# Antibody Fv variants against a bacterial polymerase nucleotidyl transferase domain-containing protein

The target is a bacterial polymerase nucleotidyl transferase domain-containing protein.

Target sequence: MTSQDQTLVELPLSEPQLAAISRACRQHHVARLYLFGSLLRPDYRPGASDIDLLVEFQTLQPTELVDAYFGLEEQLTDSLGTEVDLVMATARRNPIVQADIDATKQLLYAA

Starting Fv, with VH and VL each numbered sequentially: VH: QVQLVQSGAEVKKPGASVKVSCKAFGYNVLYYNVHWVRQAPGQGLEWVGWIAFHNGRTNYAQKFQGRVTMTRDTSISTAYMELSRLRSDDTAVYYCARQSILDPYDIIWGQGTMVTVSS VL: DIQMTQSPSSVSASVGDRVTIACRASESIRYKLNWYQQRPGKAPQLLIYAAISLASGVPSRFSGSGSGTDFTLTINSLQPEDFATYYCQQSERRPWTFGGGTKLEIK

Here is the predicted structure of the unmutated complex.
């Protein structure tokens, strides 16, 4: 399964949640944010499963990147009411993880 | 080099509480999670919960909800796990494990703290 | 809760042998499977993460495979230091759960 579908109608997130995500992304210099993995599966369990997110930041100095990563993680966790698994798009990862991302990712925010 | 050192062994009576500490040496930034995992004698590993060191947010396994409290003191790089209303089946070695937030597979374990609950 | 089932519960082997340990999840955990090694009296240590990736400092004789519900740890050419208990662990859902362990003993 390799299809990428980017319609907001298919997302399991409410309009207030999408608005909170947009605010957090603007505040923390996000270029793009994607949802992938468990939230897009029919067996997702709120509160028991982390929300898997893939983030591309705008160009930042190293210390700014650390602050942006933590600030984003904290604000999304607070806004979404569950833990997030925030993965940086620039991070190298094994092929199984990459295939899961490629097969499921959906765009949530673009600057 | 990061090292986790846990507090010493504890002997408690049923109904008491225990507070185990886990101090990190060799790293002074705040962006890691501390997991707590226990192992009863001769048994396997059981996850108790975690605390996000930088902001104090916690997540507990439902089995321990209402009996466990995890805290931290950022000024001394120390995480704590307190388990209340102890019973004999809480007898176990309690481990802390630090997981880096930016590299979640960079995990370092403490040496373990034996907690014995006996009448 | 996601139940993790390891097999066998113990295995006897000699130095130089190849050993395979299986782990099955009661529902899909995708790739969120870790393997730990625990020597007697010591804390567990991460061996394999994300199903197939070696943790830092882990010898190449260790390998992980699988995805979804069925996973395997393989140890090629056993060394004396490899005699320990091995645990799988899933992090797809809370509570994070461990397999019952596989004790690897010297024959």
């Amino acid at each position: 399964m390799t299809s990428q579908d980017q319609t907001l109608v298919e997302l399991p997130l409410s309009e207030p949640q999408l608005a909170a995500i947009s605010r957090a992304c603007r505040q923390h210099h996000v270029a793009r944010l994607y949802l992938f993995g468990s939230l897009l599966r029919p067996d997702y369990r709120p509160g028991a499963s982390d929300i898997d997110l893939l983030v591309e930041f705008q160009t930042l100095q190293p210390t700014e990147l650390v602050d942006a990563y933590f600030g984003l993680e904290e604000q999304l966790t607070d806004s979404l009411g569950t833990e997030v698994d925030l993965v940086m798009a620039t991070a190298r990862r094994n092929p199984i993880v990459q295939a899961d991302i490629d097969a499921t990712k959906q765009l949530l925010y673009a600057a | 080099q990061v090292q986790l050192v846990q507090s010493g062994a504890e002997v408690k009576k049923p109904g008491a509480s225990v507070k185990v500490s886990c101090k990190a040496f060799g790293y002074n930034v705040l962006y890691y999670n501390v997991h707590w995992v226990r192992q009863a004698p001769g048994q396997g590993l059981e996850w108790v919960g975690w605390i996000a060191f930088h902001n104090g947010r916690t997540n507990y396994a439902q089995k321990f909800q209402g009996r466990v409290t995890m805290t931290r003191d950022t000024s001394i790089s120390t995480a704590y796990m307190e388990l209340s209303r102890l019973r004999s089946d809480d007898t176990a070695v309690y481990y802390c494990a630090r997981q880096s937030i930016l590299d979640p597979y960079d995990i370092i374990w403490g040496q373990g703290t034996m907690v014995t609950v006996s009448s | 809760d996601i139940q993790m089932t390891q097999s066998p519960s113990s295995v006897s082997a000699s130095v130089g042998d190849r050993v395979t340990i299986a782990c099955r999840a009661s529902e899909s955990i995708r790739y969120k499977l870790n393997w730990y090694q625990q020597r007697p009296g010591k804390a567990p240590q991460l061996l394999i993460y994300a199903a197939i990736s070696l943790a830092s400092g882990v010898p190449s004789r260790f390998s992980g495979s699988g995805s979804g519900t069925d996973f395997t740890l393989t140890i090629n050419s056993l060394q004396p230091e490899d005699f320990a208990t091995y645990y799988c662990q899933q992090s797809e859902r809370r509570p994070w759960t461990f397999g019952g362990g596989t004790k690897l003993e010297i024959k």

All structures and outcomes here reflect how a computational model sees the interface, and none was measured in an experiment.

## VL S28T

VL S28T is predicted to be neutral, and the starting design remains the running best. The serine, in CDR-L1, has no stable contact with the target, and threonine only grazes target R41 and D43. Elsewhere, VL S67 comes to rest against target I96. The added methyl group seems too peripheral to matter.

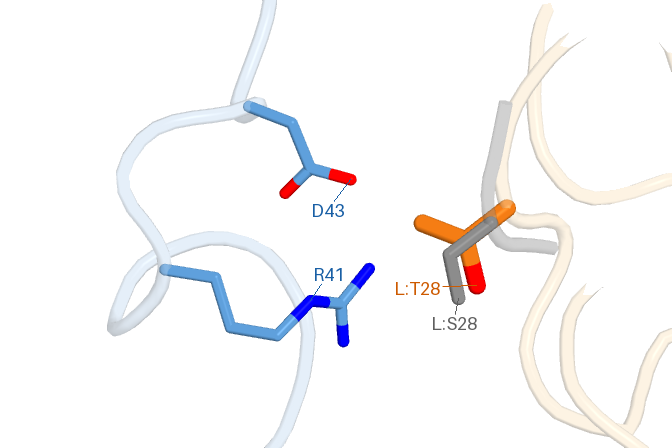
VL S28T beside target R41 and D43, with the old side chain in gray, the new one in orange and target residues in blue. Throughout, dashed lines are the polar contacts of just the one model drawn; some don't hold up in repeat predictions, and the text doesn't count them.

## VL I52N

VL I52N is a large predicted loss and is dropped. This CDR-L2 isoleucine lies against target N94 and I96. With asparagine in its place, the model cannot position the Fv with confidence, so there are no new contacts to interpret. Asparagine is roughly similar in size but polar, which suggests that the surface around target I96 needs a nonpolar partner.

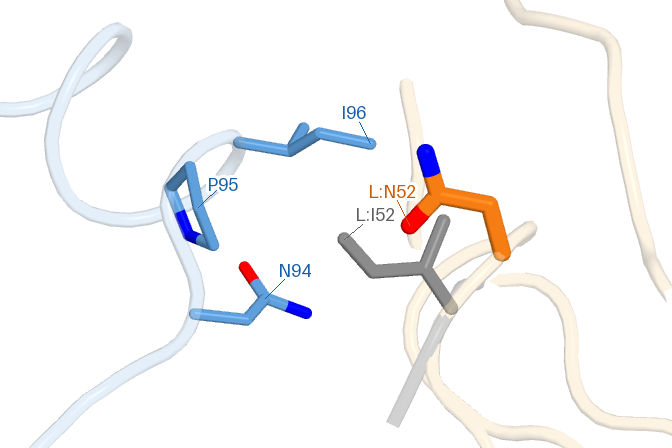
VL I52N with target N94, P95 and I96.

## VL A55E

VL A55E scores below the running best, so alanine stays. The alanine, in CDR-L2, makes no lasting contact with the target, and the glutamate variant has no reliably modelled binding mode. The contacts do not explain the loss, though a larger, charged side chain might disturb the loop indirectly.

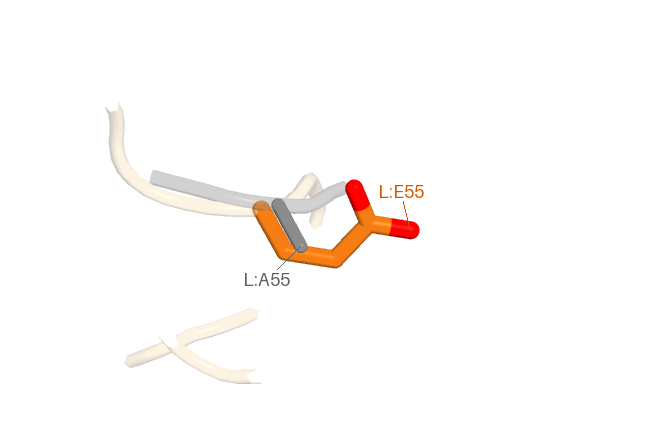
VL A55E, with no target residue near enough to be shown.

## VL Y49T

VL Y49T is predicted to stabilize the complex, and the variant becomes the running best. Tyrosine and threonine at this framework position both just brush target N94. Further away, VH L102 gains packing against target F70, while VL R93 loses its hydrogen bond to target S49. The local contacts offer no clear reason for the gain. One possibility is that removing a bulky ring beside CDR-L2 lets the Fv settle differently.

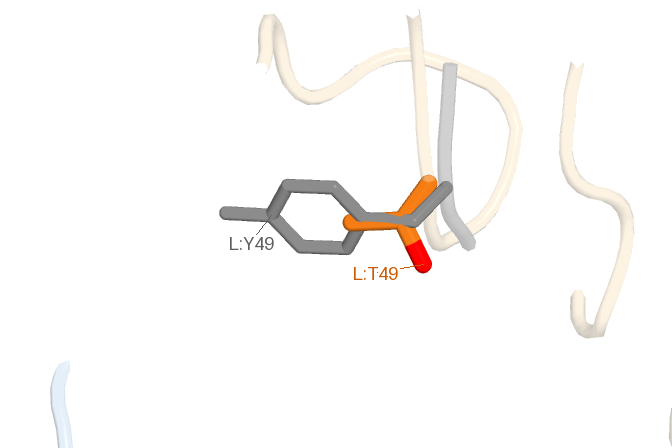
VL Y49T, with no target residue within drawing range.

## VL I52R

With VL I52R the Fv is much less likely to bind, by the model, and the change is discarded. Isoleucine's packing against target N94 and I96 gives way to an uncertain placement of the whole binder. Arginine is long, flexible and charged, and like asparagine it is probably a poor substitute for a compact hydrophobic group here.

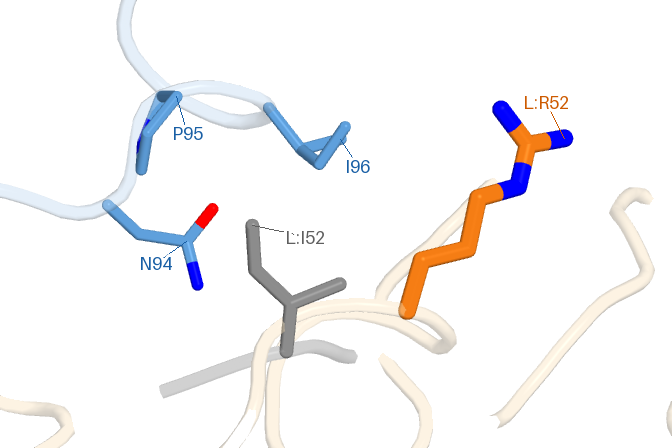
VL I52R next to target N94, P95 and I96.

## VL I52F

VL I52F scores far below the running best, which keeps its isoleucine. Phenylalanine is hydrophobic, yet putting it in place of the side chain that meets target N94 and I96 again leaves no dependable model of the complex. Taken with asparagine and arginine, this suggests that hydrophobicity is not enough and that isoleucine's size and branched shape also count.

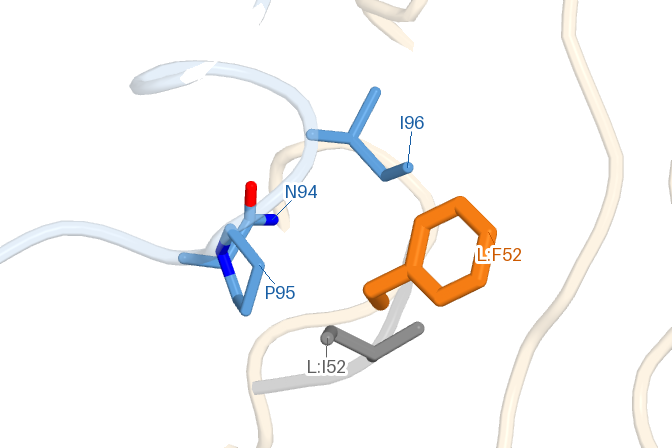
VL I52F alongside target N94, P95 and I96.

## VL R94E

VL R94E is predicted to be strongly deleterious and is not kept. This CDR-L3 arginine forms a salt bridge with target D50 and a hydrogen bond to the backbone of target G47. It also rests on target A48, with a hydrogen bond between their backbones. The glutamate variant cannot be placed confidently. Reversing the charge probably turns attraction to target D50 into repulsion, and it removes the side chain's hydrogen bond donors.

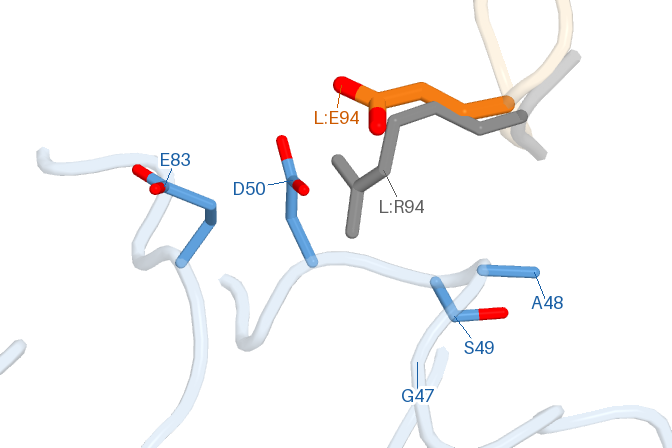
VL R94E, with the variant overlaid on the earlier design's pose, near target G47, A48, S49, D50 and E83.

## VH L102Y

VH L102Y is a predicted loss, so leucine is retained. From CDR-H3, the leucine packs against Y69 and F70 on a target helix, whereas tyrosine contacts target M88 instead. The larger, rigid ring may not fit where leucine does, leaving that aromatic patch less well covered.

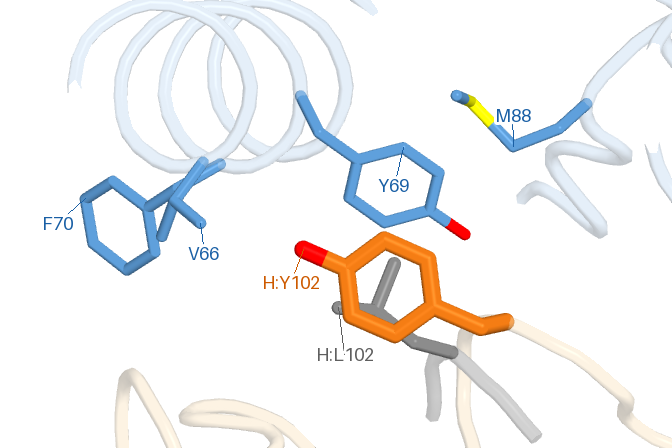
VH L102Y among target V66, Y69, F70 and M88.

## VH L102F

VH L102F is predicted to destabilize the complex and is set aside. Phenylalanine trades leucine's contacts with target Y69 and F70 for target L65, V66 and M88. The rest of the interface shifts too: VL R30 meets target S38, and VL Y31 and VL R93 gain hydrogen bonds to target D100 and S49, respectively. Packing is lost between VH W50 and target E83, and between VL R94 and target A48. Since phenylalanine and tyrosine both lose, the ring is a likelier cause than tyrosine's hydroxyl.

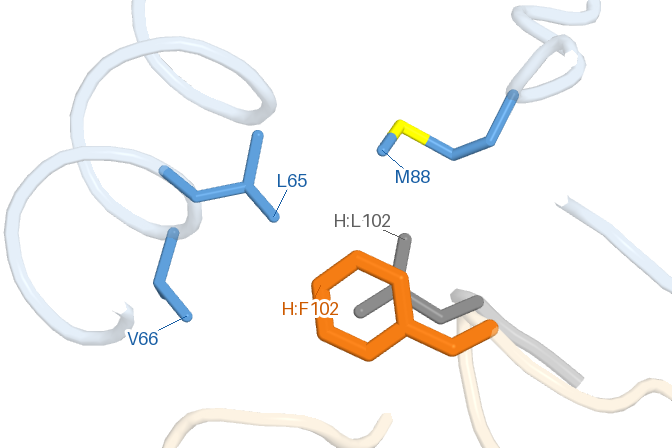
VH L102F, with the old binder overlaid on the new pose, beside target L65, V66 and M88.

## VH R57A

VH R57A brings a large predicted loss, and arginine stays. This CDR-H2 residue forms salt bridges with target E73 and E83 and lies against target T77 and E83. Alanine has neither the charge nor the reach for those contacts, and the model finds no convincing arrangement for the variant. The arginine appears to anchor VH on an acidic part of the target.

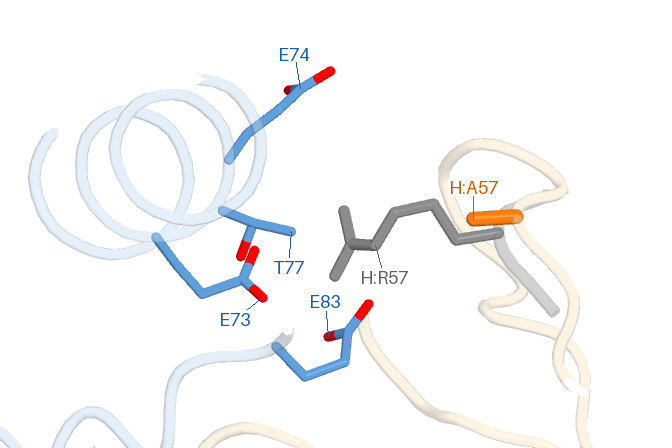
VH R57A with target E73, E74, T77 and E83.

## VH Y31N

By the model, VH Y31N makes the Fv less likely to bind, and it is not carried forward. The CDR-H1 tyrosine covers target V66 and F70, while asparagine reaches only F70. A small polar amide probably buries less of this hydrophobic helix face than a broad ring does.

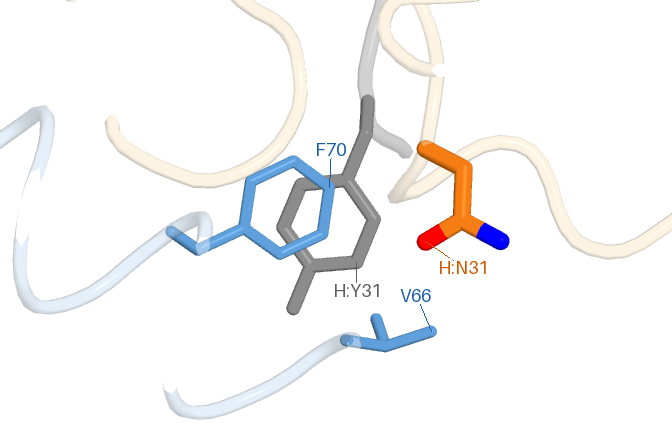
VH Y31N beside target V66 and F70.

## VL A51I

VL A51I is predicted to be beneficial and joins VL Y49T in the running best. Alanine at this CDR-L2 position makes no consistent contact, but isoleucine reaches target I96. VL Y31 gives up its own contact with that residue. The gain plausibly comes from a closer fit between branched hydrophobic side chains, next to the packing that VL I52 already supplies.

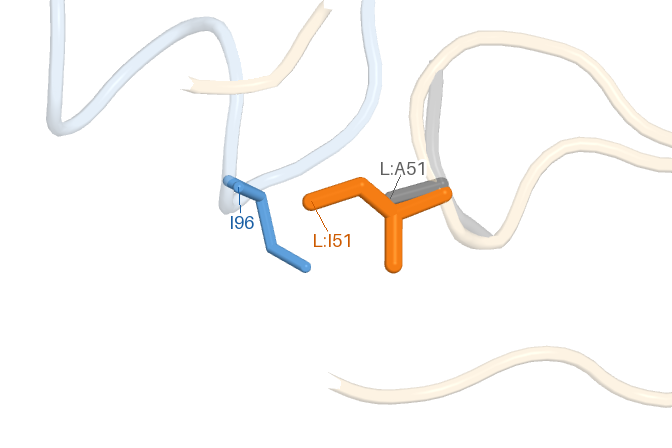
VL A51I with target I96.

## VL R30K

VL R30K is predicted to destabilize the complex severely and is rejected. The CDR-L1 arginine forms salt bridges with target D52 and D100 and sits against target G37 and R41. Lysine keeps only the R41 contact. Also lost are the hydrogen bond from VH N59 to target E83, the salt bridge from VL E27 to target R45, and the hydrogen bond from VL R93 to the backbone of target D43. Positive charge alone seems insufficient: arginine's wide guanidinium group can span separate carboxylates in a way that lysine's amine probably cannot here.

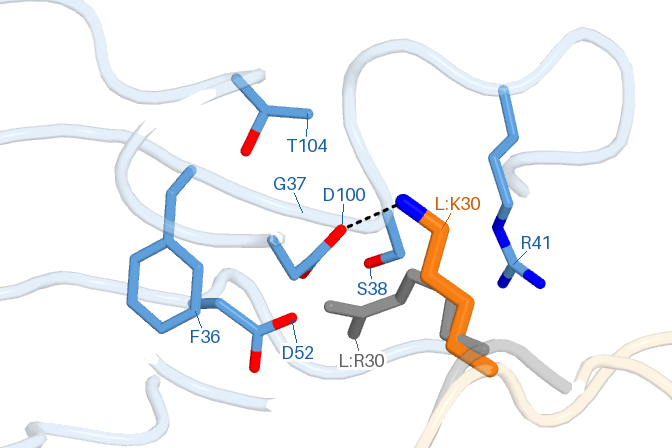
VL R30K amid target residues including G37, R41, D52 and D100.

## VL E27G

VL E27G scores about level with the running best, which is unchanged. The CDR-L1 glutamate forms a salt bridge with target R45, and glycine offers no steady contact in its place. That ion pair apparently adds little, as is common when water competes well for both charges.

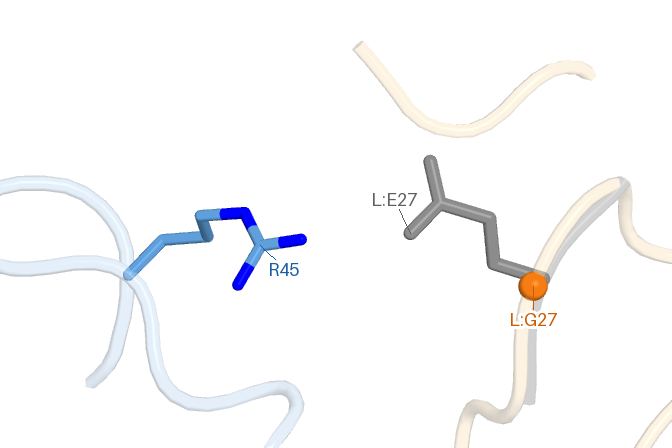
VL E27G near target R45.

## VH L102Y, revisited

VH L102Y, now made on the design carrying VL A51I, scores below the running best and is dropped again. Tyrosine leaves leucine's partners, target Y69 and F70, for target L65, V66 and M88. VH Y31 also loses contact with target F70, although VL R93 regains its hydrogen bond to target S49. Each aromatic variant at this position moves off target Y69 and F70, which supports the idea that covering them matters.

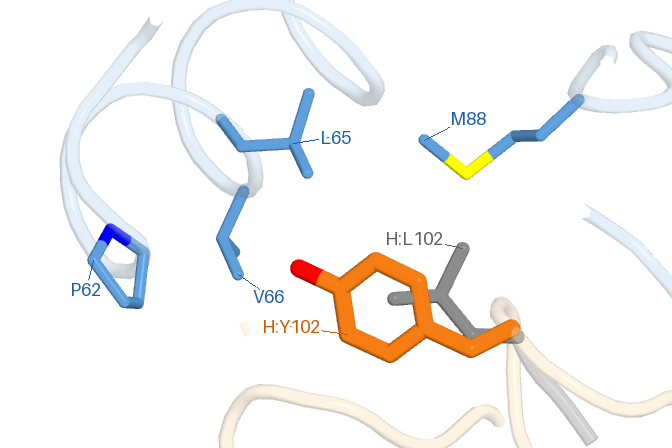
VH L102Y, with the old binder superimposed on the new pose, near target P62, L65, V66 and M88.

## VL Y31T

VL Y31T is predicted to be neutral, so the running best keeps tyrosine. In CDR-L1, the tyrosine lies against target V97 and D100. Threonine preserves those contacts and also touches target I96. The aromatic ring seems dispensable, since a much smaller side chain serves about as well.

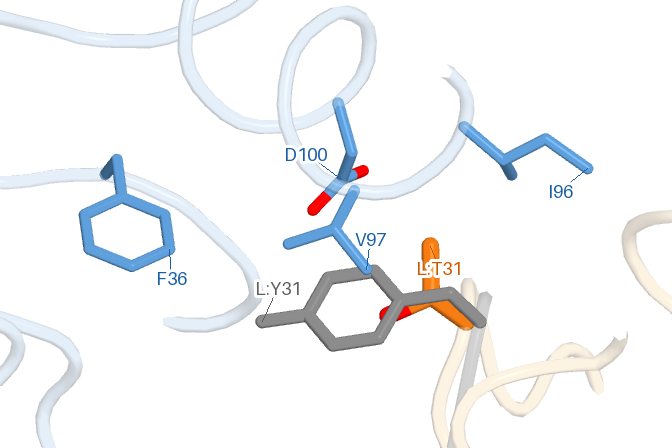
VL Y31T with target F36, I96, V97 and D100.

## VH N33Y

VH N33Y is a predicted gain and is carried into the running best. The CDR-H1 asparagine has no stable target contact, whereas tyrosine packs against target Y69 and F70. Around it, VH A52 meets target F70, VH H54 meets target V66, and VH Y31 gains a hydrogen bond to the backbone of target P62. In exchange, VH Y31 leaves target F70, VH L102 leaves target Y69, and VH W50 leaves target E83. The new ring probably suits the aromatic patch well enough to take over part of its neighbors' role there.

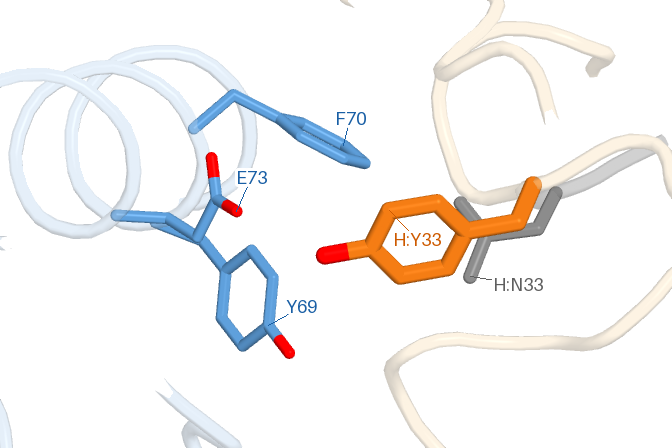
VH N33Y, with the old binder overlaid on the new pose, beside target Y69, F70 and E73.

## The resulting design

The overall best design is VH N33Y + VL Y49T + VL A51I. It scores far above the start, and its interface is predicted with confidence.

Final sequence: VH: QVQLVQSGAEVKKPGASVKVSCKAFGYNVLYYYVHWVRQAPGQGLEWVGWIAFHNGRTNYAQKFQGRVTMTRDTSISTAYMELSRLRSDDTAVYYCARQSILDPYDIIWGQGTMVTVSS VL: DIQMTQSPSSVSASVGDRVTIACRASESIRYKLNWYQQRPGKAPQLLITAIISLASGVPSRFSGSGSGTDFTLTINSLQPEDFATYYCQQSERRPWTFGGGTKLEIK

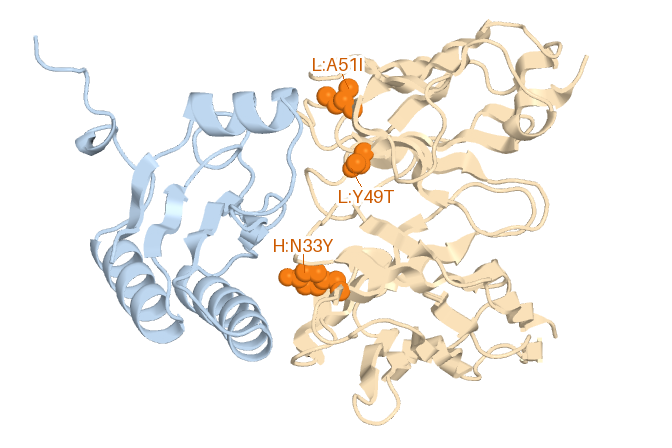
The whole final complex, with the target in pale blue, the Fv in pale orange and the side chains that differ from the start as orange spheres.

## What this target wants from a binder

The predictions favor nonpolar cover on the target helix bearing V66, Y69 and F70. Tyrosines suit VH 31 and VH 33, with VH I101 packing alongside them. At VH 102, leucine is preferred to an aromatic ring, although that comparison was made without VH Y33, and in the final design the leucine rests on target M88.

Around target N94 and I96, the model favors branched aliphatic side chains, with isoleucine at both VL 51 and VL 52. The latter tolerates none of the polar, charged or aromatic replacements tried. Threonine is preferred to tyrosine at nearby VL 49, for reasons the contacts leave open.

The target's acidic residues are best matched by arginines: VH R57 for target E73 and E83, VL R30 for target D52 and D100, and VL R94 for target D50. VL K32 also pairs with target D52 and D85, but no variant tests it.

The predictions argue most strongly against replacing VL I52, truncating VH R57, reversing the charge of VL R94 or substituting even lysine for VL R30. They also disfavor glutamate at VL 55 and asparagine at VH 31. VL 27, VL 28 and VL 31 each accept the change tried with little predicted effect, and so look like the freest places to vary.